# Side-chain edits at the interface of a minibinder with an IraD/Gp25-like protein

A tryptophan at the end of a helix, next to a methionine and close to a proline, marks the site addressed here on an IraD/Gp25-like domain-containing protein. The binder is an 85-residue minibinder. All structures and binding outcomes below come from computation, and none from experiment.

Target sequence: MAQYTITNQPTPVDFECNNDILERTLQNCKNLLMTRMGEIPYDRYRGFDQTLYELPIQEMNEALVPELDRLMMWEPDAEVVEAEARIDENGECLITMTVEINLEES

Starting binder sequence: SKKYNAPYYPEFDKDGNAYLRDLQTGEAIEMPLEELIDFLENLGPYEKEEGMSEEEYEREKKIYKKSTRKSLKVLRKLREERENQ

Here is the predicted structure of the unmutated complex.
């Protein structure tokens, strides 16, 4: 089983993989992390809860893995292994999420 | 009548009481912890909806199975913690 690290930074996901399904799965994980809850009208809970960004960093870190576990329900082939939020040098919240990808035959 | 064919996930109120959130509709199922666990344990298999492609069915079925498994894990851990207090 392979583990991959995904952030909320607006940079492209470029995993050195030669598996189109794996790449699409990782891209979906990134898209979910970057989608705001309530942004998609027909799937309002498909997206990251923006109220976590309003919390003090310690409280955000306490709520982070449970929220990401919920979020990754929308990508069944990914499991959250760990996650961390920190405030970077620009005062922006950086989320780092490590997922384990388990692909089954289609 | 209401179908229980949706992905559920637990949330907590201000008093720390668990309830289940229907991640598709946003509706909540509120009942005592043991009843929430029993509800999830007695969910039937995912039923294919009319007009759904085989690809959609398989993906939705995977989501349904994952949400049930994860929700049970969370609620069972909470029950264990309460028994140890």
């Amino acid at each position: 089983m392979a583990q991959y690290t995904i952030t909320n930074q607006p940079t492209p996901v470029d995993f050195e993989c030669n598996n189109d399904i794996l790449e699409r799965t990782l891209q979906n994980c990134k898209n979910l992390l970057m989608t705001r809850m309530g942004e998609i009208p027909y799937d309002r809970y498909r997206g990251f809860d923006q109220t976590l960004y309003e919390l003090p960093i310690q409280e955000m870190n306490e709520a982070l893995v449970p929220e990401l576990d919920r979020l990754m329900m929308w990508e069944p082939d990914a499991e959250v292994v760990e996650a961390e939020a920190r405030i970077d040098e620009n005062g922006e919240c950086l989320i780092t999420m490590t997922v384990e990808i388990n692909l089954e035959e289609s | 009548s209401k179908k229980y064919n949706a992905p559920y996930y637990p949330e907590f109120d201000k008093d720390g009481n668990a309830y289940l959130r229907d991640l598709q509709t946003g509706e909540a199922i509120e009942m005592p912890l043991e009843e929430l666990i029993d509800f999830l344990e007695n969910l039937g298999p995912y039923e294919k909806e009319e007009g759904m492609s085989e690809e959609e069915y398989e993906r939705e079925k995977k989501i349904y199975k994952k949400s049930t498994r994860k929700s049970l894990k969370v609620l069972r851990k909470l029950r264990e913690e309460r028994e140890n207090q």

In the starting model, the binder's second helix lies against target Met73, Trp74 and Pro76, while its strands and a loop reach target Tyr45 and Arg70. Each step edits the best design so far, called the reference, and is judged against it.

## The second helix and the first strand

Step 1. Following K66V, the complex is predicted to be more stable. Binder Lys66, in the second helix, hydrogen-bonds to the backbone of target Met72, Glu75 and Ala78. Valine gives up these bonds but still rests against Met73 and Pro76, while binder Lys70 trades its salt bridge to target Glu79 for a bond to the Asp69 backbone. These contacts do not readily explain the gain. The variant becomes the reference.

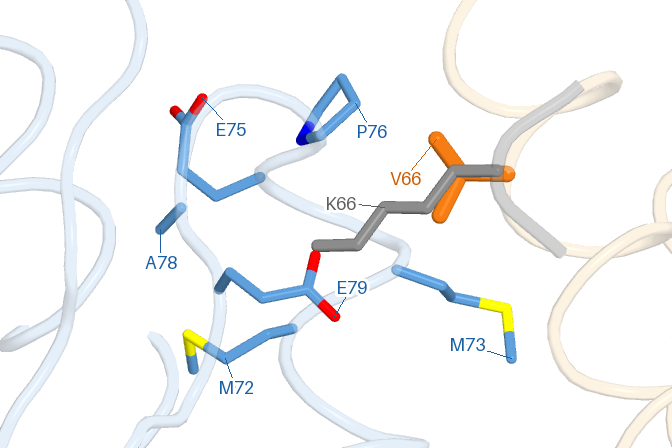
K66V beside target Met72, Met73, Glu75, Pro76 and Ala78, with the old side chain gray, the new one orange and target residues blue. These views use one predicted model apiece and draw its polar contacts as dashes; the discussion ignores those that don't recur across predictions.

Step 2. If E11I is introduced, predicted binding is severely impaired. Binder Glu11, in the first strand, only grazes target Tyr45, yet with isoleucine the binder cannot be placed reliably. The glutamate may therefore act indirectly, and it is retained.

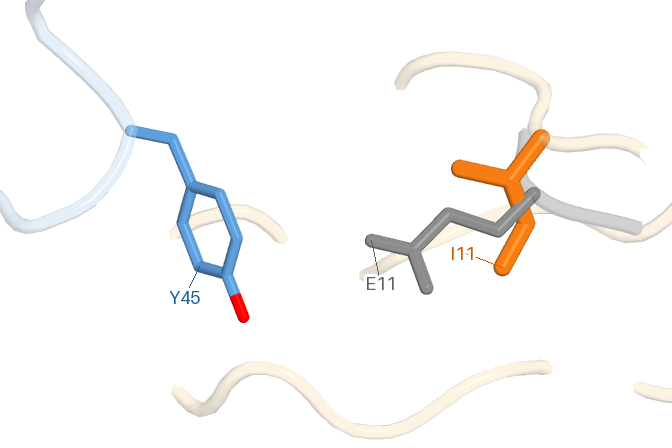
E11I near target Tyr45.

Step 3. With E60Y/Y64Q, the modelled interaction is reinforced. Neither of these second-helix positions holds a steady target contact beforehand, and Gln64 still has none. Tyr60, however, lies against target Asp43 and hydrogen-bonds to Asp43 and Arg46; a neutral ring with a hydroxyl plausibly suits an acidic neighbour better than glutamate does. Binder Arg21 and the Leu23 backbone gain hydrogen bonds to target Tyr45, although salt bridges to target Asp69 and Glu79 lapse. This step cannot separate the two edits, and both are carried forward.

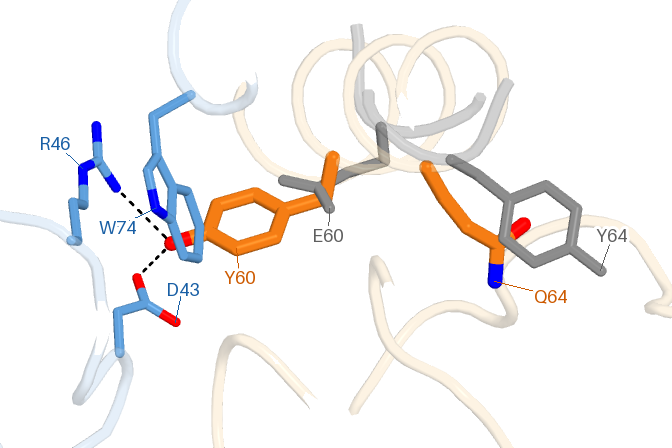
E60Y/Y64Q with target Asp43, Arg46 and Trp74.

Step 4. The binder with I63F is a far weaker predicted hit than the reference. Binder Ile63 sits against target Trp74 and Pro76, whereas the phenylalanine variant has no dependable placement. The larger, rigid ring probably does not fit this space. The edit is dropped.

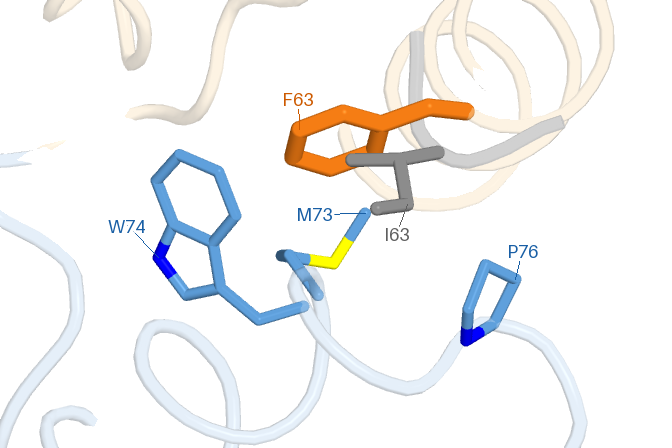
I63F facing target Met73, Trp74 and Pro76.

Step 5. Here V66K is examined, and computed binding is greatly enhanced by it. In the reference, binder Val66 touches only target Pro76. Lysine adds packing against Met73 and restores the hydrogen bonds to the backbone of Met72, Glu75 and Ala78, while binder Arg69 regains its salt bridge with target Glu79. An ammonium group is well suited to the carbonyls exposed where a helix ends. Since the opposite edit is favored in step 1, the preference appears to depend on the background, which now includes E60Y/Y64Q. This variant becomes the reference.

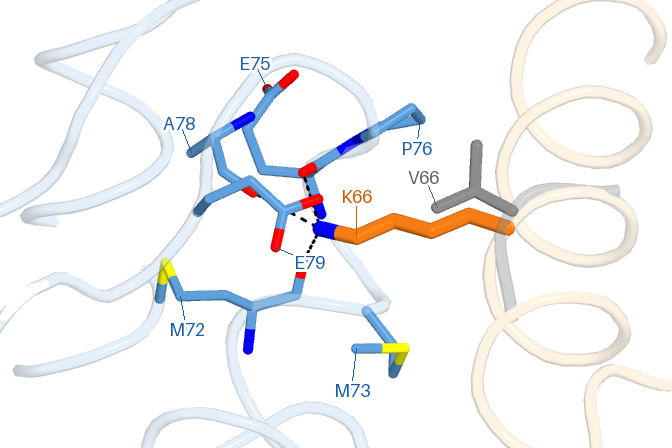
V66K among target Met72, Met73, Glu75, Pro76 and Ala78.

Step 6. By the model's reckoning, the Y60H variant is a much weaker binder than the reference. Binder Tyr60 both packs against target Asp43 and hydrogen-bonds to it, but histidine keeps no lasting contact, perhaps because it is shorter. New contacts elsewhere, including binder Tyr9 with target Asp69 and binder Glu55 with target Arg24, do not compensate. Tyr60 stays.

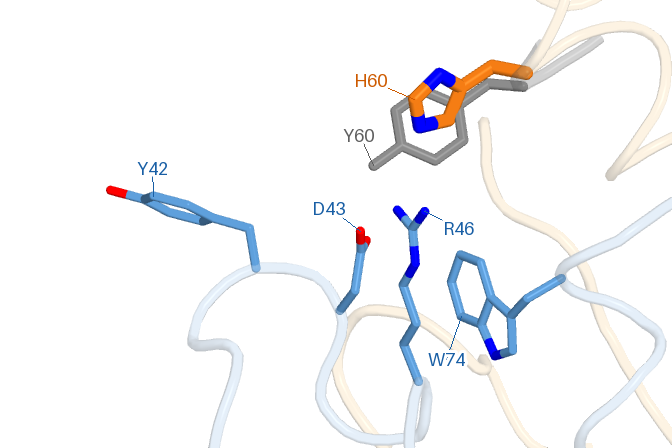
Y60H with target Tyr42, Asp43, Arg46 and Trp74.

## The loop after the second strand and its surroundings

Step 7. Following Q24F/Q64F, the modelled complex is far less stable. Binder Gln24, in the loop, hydrogen-bonds to target Asp43 and pairs its backbone with that of Arg44. Phe24 instead leans on target Trp74, and Phe64 makes no steady contact. Binder Leu23 loses its hold on target Tyr45, and binder Tyr60 its bond to Asp43. Aromatic packing seems a poor exchange for this polar network, though neither edit is tested alone. Both are discarded.

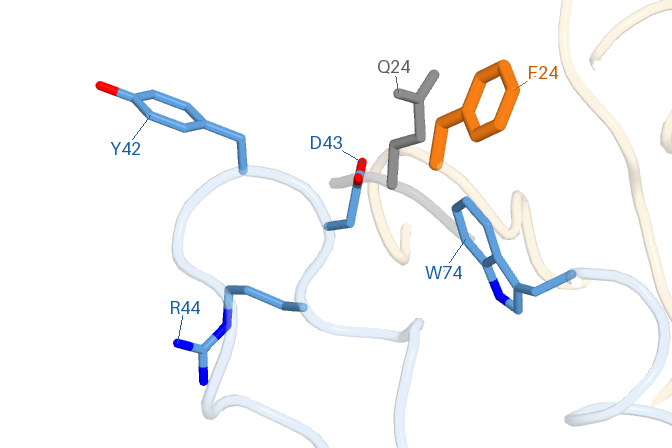
Q24F with target Tyr42, Asp43, Arg44 and Trp74.

Step 8. If E11N/L23P is introduced, the predicted verdict is a large impairment. Binder Leu23 pairs its backbone with target Tyr45 and nestles among Tyr45, Arg70, Met73 and Trp74; the variant yields no trustworthy arrangement. Proline lacks an amide hydrogen and could distort the loop, but the loss of binder Glu11 may also contribute. The reference stands.

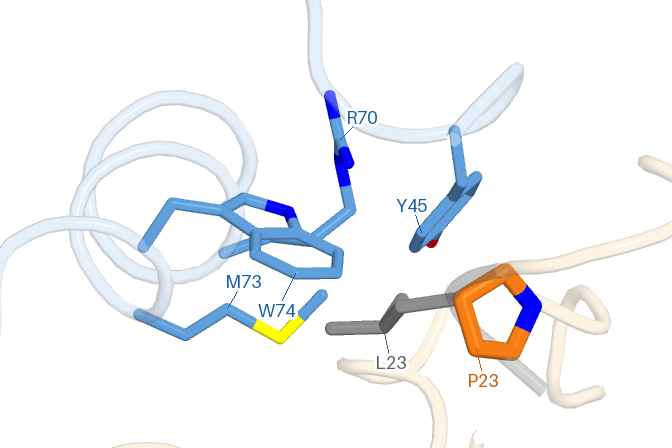
L23P among target Tyr45, Arg70, Met73 and Trp74.

Step 9. Owing to Q24W/I63A, the computed interaction is badly undermined. The edits replace binder Gln24, which bonds to target Asp43 and Arg44, and shorten binder Ile63, which covers target Trp74 and Pro76. No reliable complex emerges. Either the added bulk in the loop or the lost packing in the helix could be responsible, and neither edit is kept.

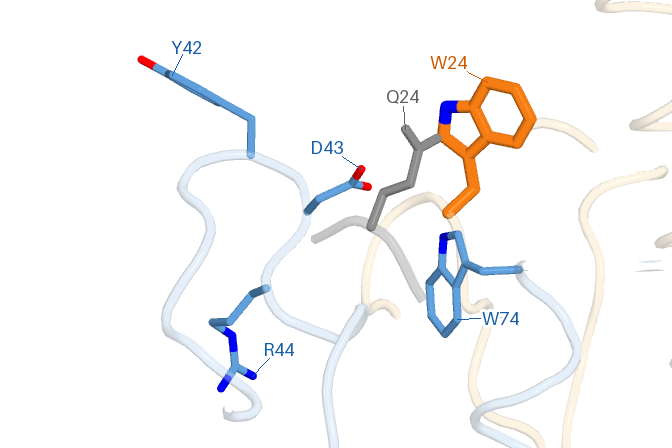
Q24W near target Tyr42, Asp43, Arg44 and Trp74.

Step 10. The binder with T25I is predicted to be a much weaker hit than the reference. Binder Thr25 merely brushes target Arg44, so its contacts do not explain why the variant's position becomes uncertain. The threonine hydroxyl may help to shape the loop, which isoleucine could not do in the same way. Thr25 remains.

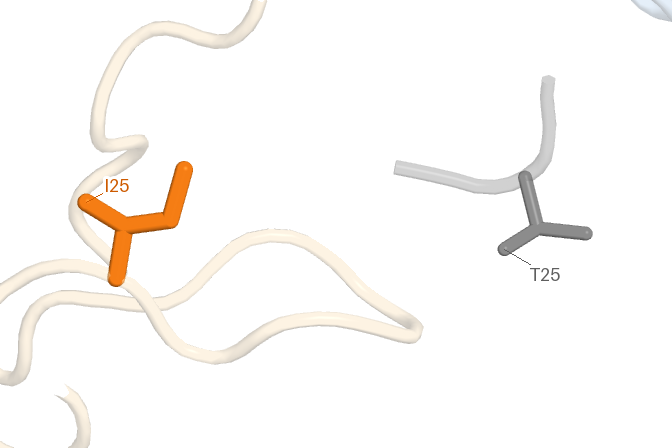
T25I laid onto the reference pose, with no target residue close enough to be drawn.

Step 11. Here E11F/L23K is examined, and predicted binding is sharply diminished. The model finds no convincing way to seat the variant. Lysine would bring a charge to the place where binder Leu23 meets target Met73, Trp74 and the positively charged Arg70. That is plausibly unfavorable, but its effect cannot be separated from the replacement of binder Glu11. The reference is unchanged.

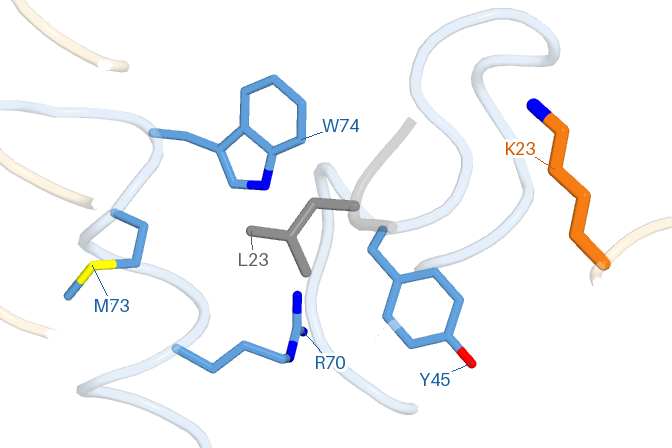
L23K laid onto the reference pose, with target Tyr45, Arg70, Met73 and Trp74.

Step 12. By the model's reckoning, the G26Y variant binds far more weakly than the reference. Binder Gly26, in the third strand, scarcely reaches target Tyr45. Tyrosine does pack against it, but the backbone bonds from binder Leu23 and Gln24 to target Tyr45 and Arg44 disappear, as does the packing of binder Tyr60 on target Asp43. Glycine probably allows a loop shape or a close approach that the ring prevents, and it is kept.

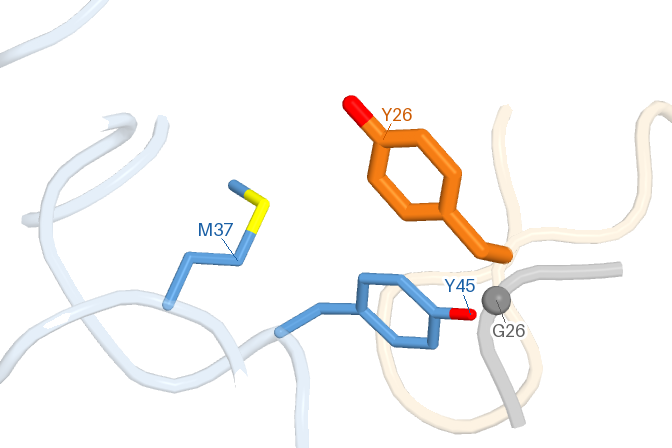
G26Y beside target Met37 and Tyr45.

## Strand and helix positions around the hydrophobic patch

Step 13. Following R21M, the complex is expected to be much less stable. Binder Arg21, in the second strand, lies against target Tyr45 and hydrogen-bonds to it. Methionine preserves only the packing, and a new salt bridge from binder Lys70 to target Asp69 does not make up the difference. The guanidinium group thus appears to matter, and Arg21 stays.

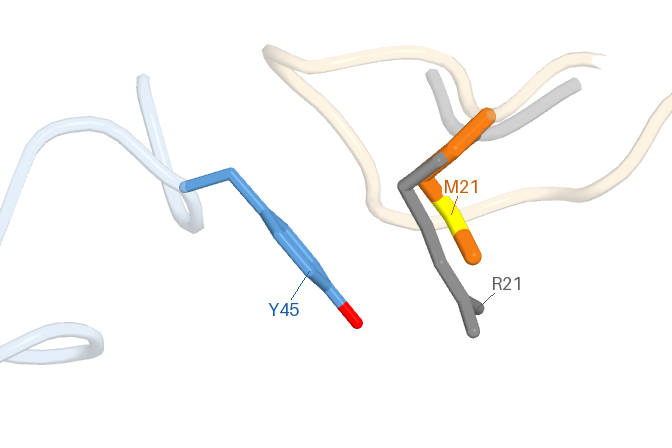
R21M next to target Tyr45.

Step 14. If Y60L is introduced, predicted binding is impaired. Leucine loses both the hydrogen bond and the packing that binder Tyr60 makes with target Asp43. Together with Y60H, this suggests that the position benefits from the reach and hydroxyl of tyrosine. The contacts leave open why leucine costs less than histidine. The edit is not adopted.

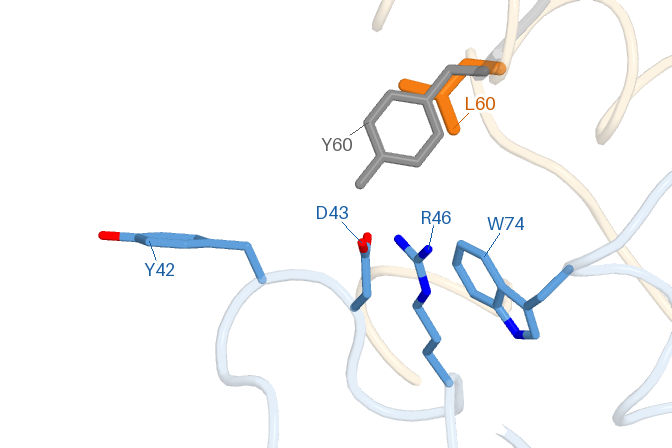
Y60L with target Tyr42, Asp43, Arg46 and Trp74.

Step 15. Owing to E11V, the modelled interaction is severely undermined. The marginal contact of binder Glu11 with target Tyr45 vanishes, binder Arg21 loses its hydrogen bond to that tyrosine, and binder Leu23 leaves target Met73. Glu11 may orient Arg21 from the neighbouring strand through their opposite charges, an inference consistent with the poor showing of the variants carrying isoleucine, asparagine or phenylalanine here. Glu11 is retained.

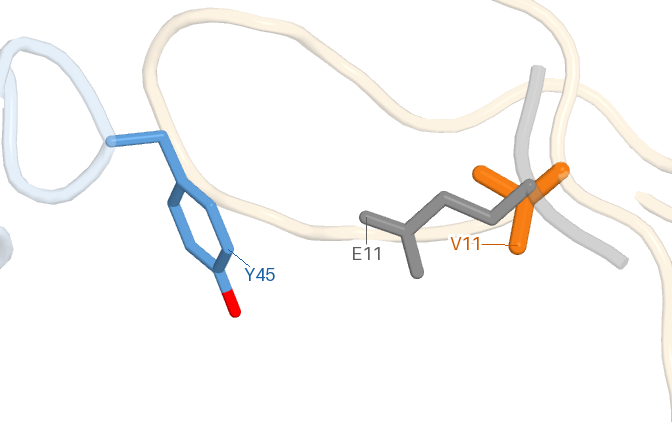
E11V near target Tyr45.

Step 16. The binder with R59A/K70I is a far weaker computed hit than the reference. In the second helix, Arg59 bonds to the backbone of target Trp74 and pairs with Glu75, and alanine does neither. Binder Lys70 lies on target Met73 and pairs with Glu79, whereas isoleucine only rests against Asp69. The binder loop also loses hydrogen bonds to target Asp43, Arg44 and Tyr45. Removing positive charge opposite an acidic surface is a likely cause, although the share of each edit is unknown. Both are dropped.

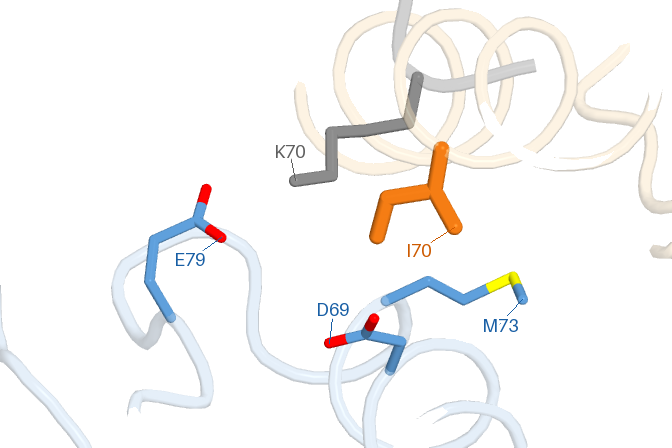
K70I facing target Asp69, Met73 and Glu79.

## The loop side chain between target Tyr45 and Trp74

Step 17. Here L23I is examined, and modelled binding is greatly diminished by it. Binder Leu23 spans target Tyr45, Arg70, Met73 and Trp74, but its isomer leaves the binder without a well-defined placement. Size and hydrophobicity are almost unchanged, which points to branching next to the backbone as the difficulty. Leu23 stays.

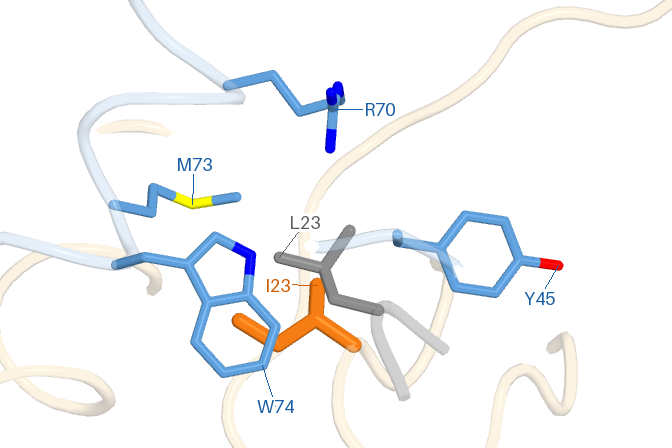
L23I among target Tyr45, Arg70, Met73 and Trp74.

Step 18. By the model's reckoning, the L23V variant is a much weaker binder than the reference. Of the leucine's target partners, valine keeps only Trp74, and the backbone bond to Tyr45 is gone. Binder Tyr60 and Ser67 also cease to pack against target Asp43 and Met73, respectively. Valine is shorter than leucine and branched like isoleucine, so both reach and shape probably count. The edit is discarded.

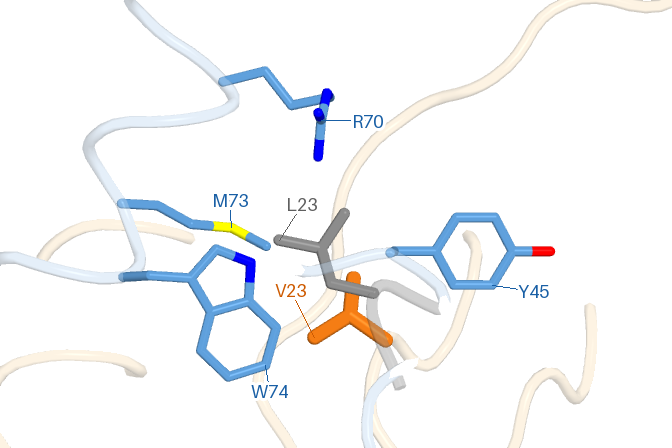
L23V among target Tyr45, Arg70, Met73 and Trp74.

## The interface as a whole

The best design is the variant from step 5. It differs from the start by E60Y/Y64Q and is predicted to bind far better.

Final binder sequence: SKKYNAPYYPEFDKDGNAYLRDLQTGEAIEMPLEELIDFLENLGPYEKEEGMSEEEYERYKKIQKKSTRKSLKVLRKLREERENQ

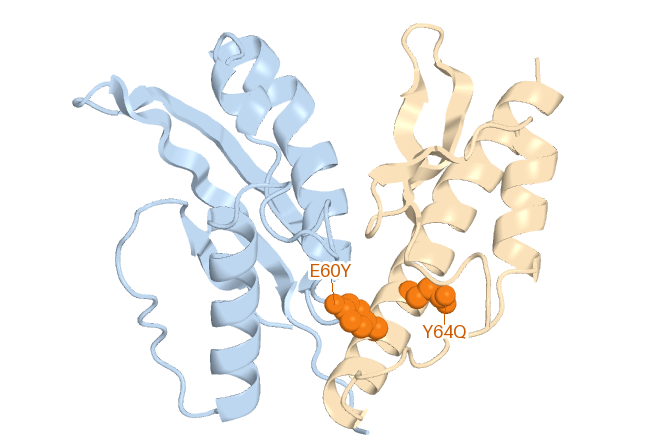
The whole final complex, with the target pale blue, the binder pale orange and the side chains that differ from the start as orange spheres.

The predictions favor a binder that engages two neighbouring target surfaces together. Around target Met73, Trp74 and Pro76, they favor closely fitting aliphatic side chains, namely binder Leu23 and Ile63, bordered by positive charge. Binder Arg59, Arg69 and Lys70 meet target Glu75 and Glu79, and binder Lys66 bonds to the target backbone, although lysine is preferred to valine there only in the E60Y/Y64Q background.

Along the target loop from Asp43 to Tyr45, the predictions favor hydrogen bonds from binder Tyr60, Arg21 and Gln24, together with backbone pairing at binder positions 23 and 24. Binder Glu11, Thr25 and Gly26 are best preserved even though they hardly meet the target. The changes to avoid are isoleucine or valine at position 23, a large ring at 26 or 63, shorter substitutes for Tyr60, and hydrophobic replacements for the polar residues in and around the binder loop.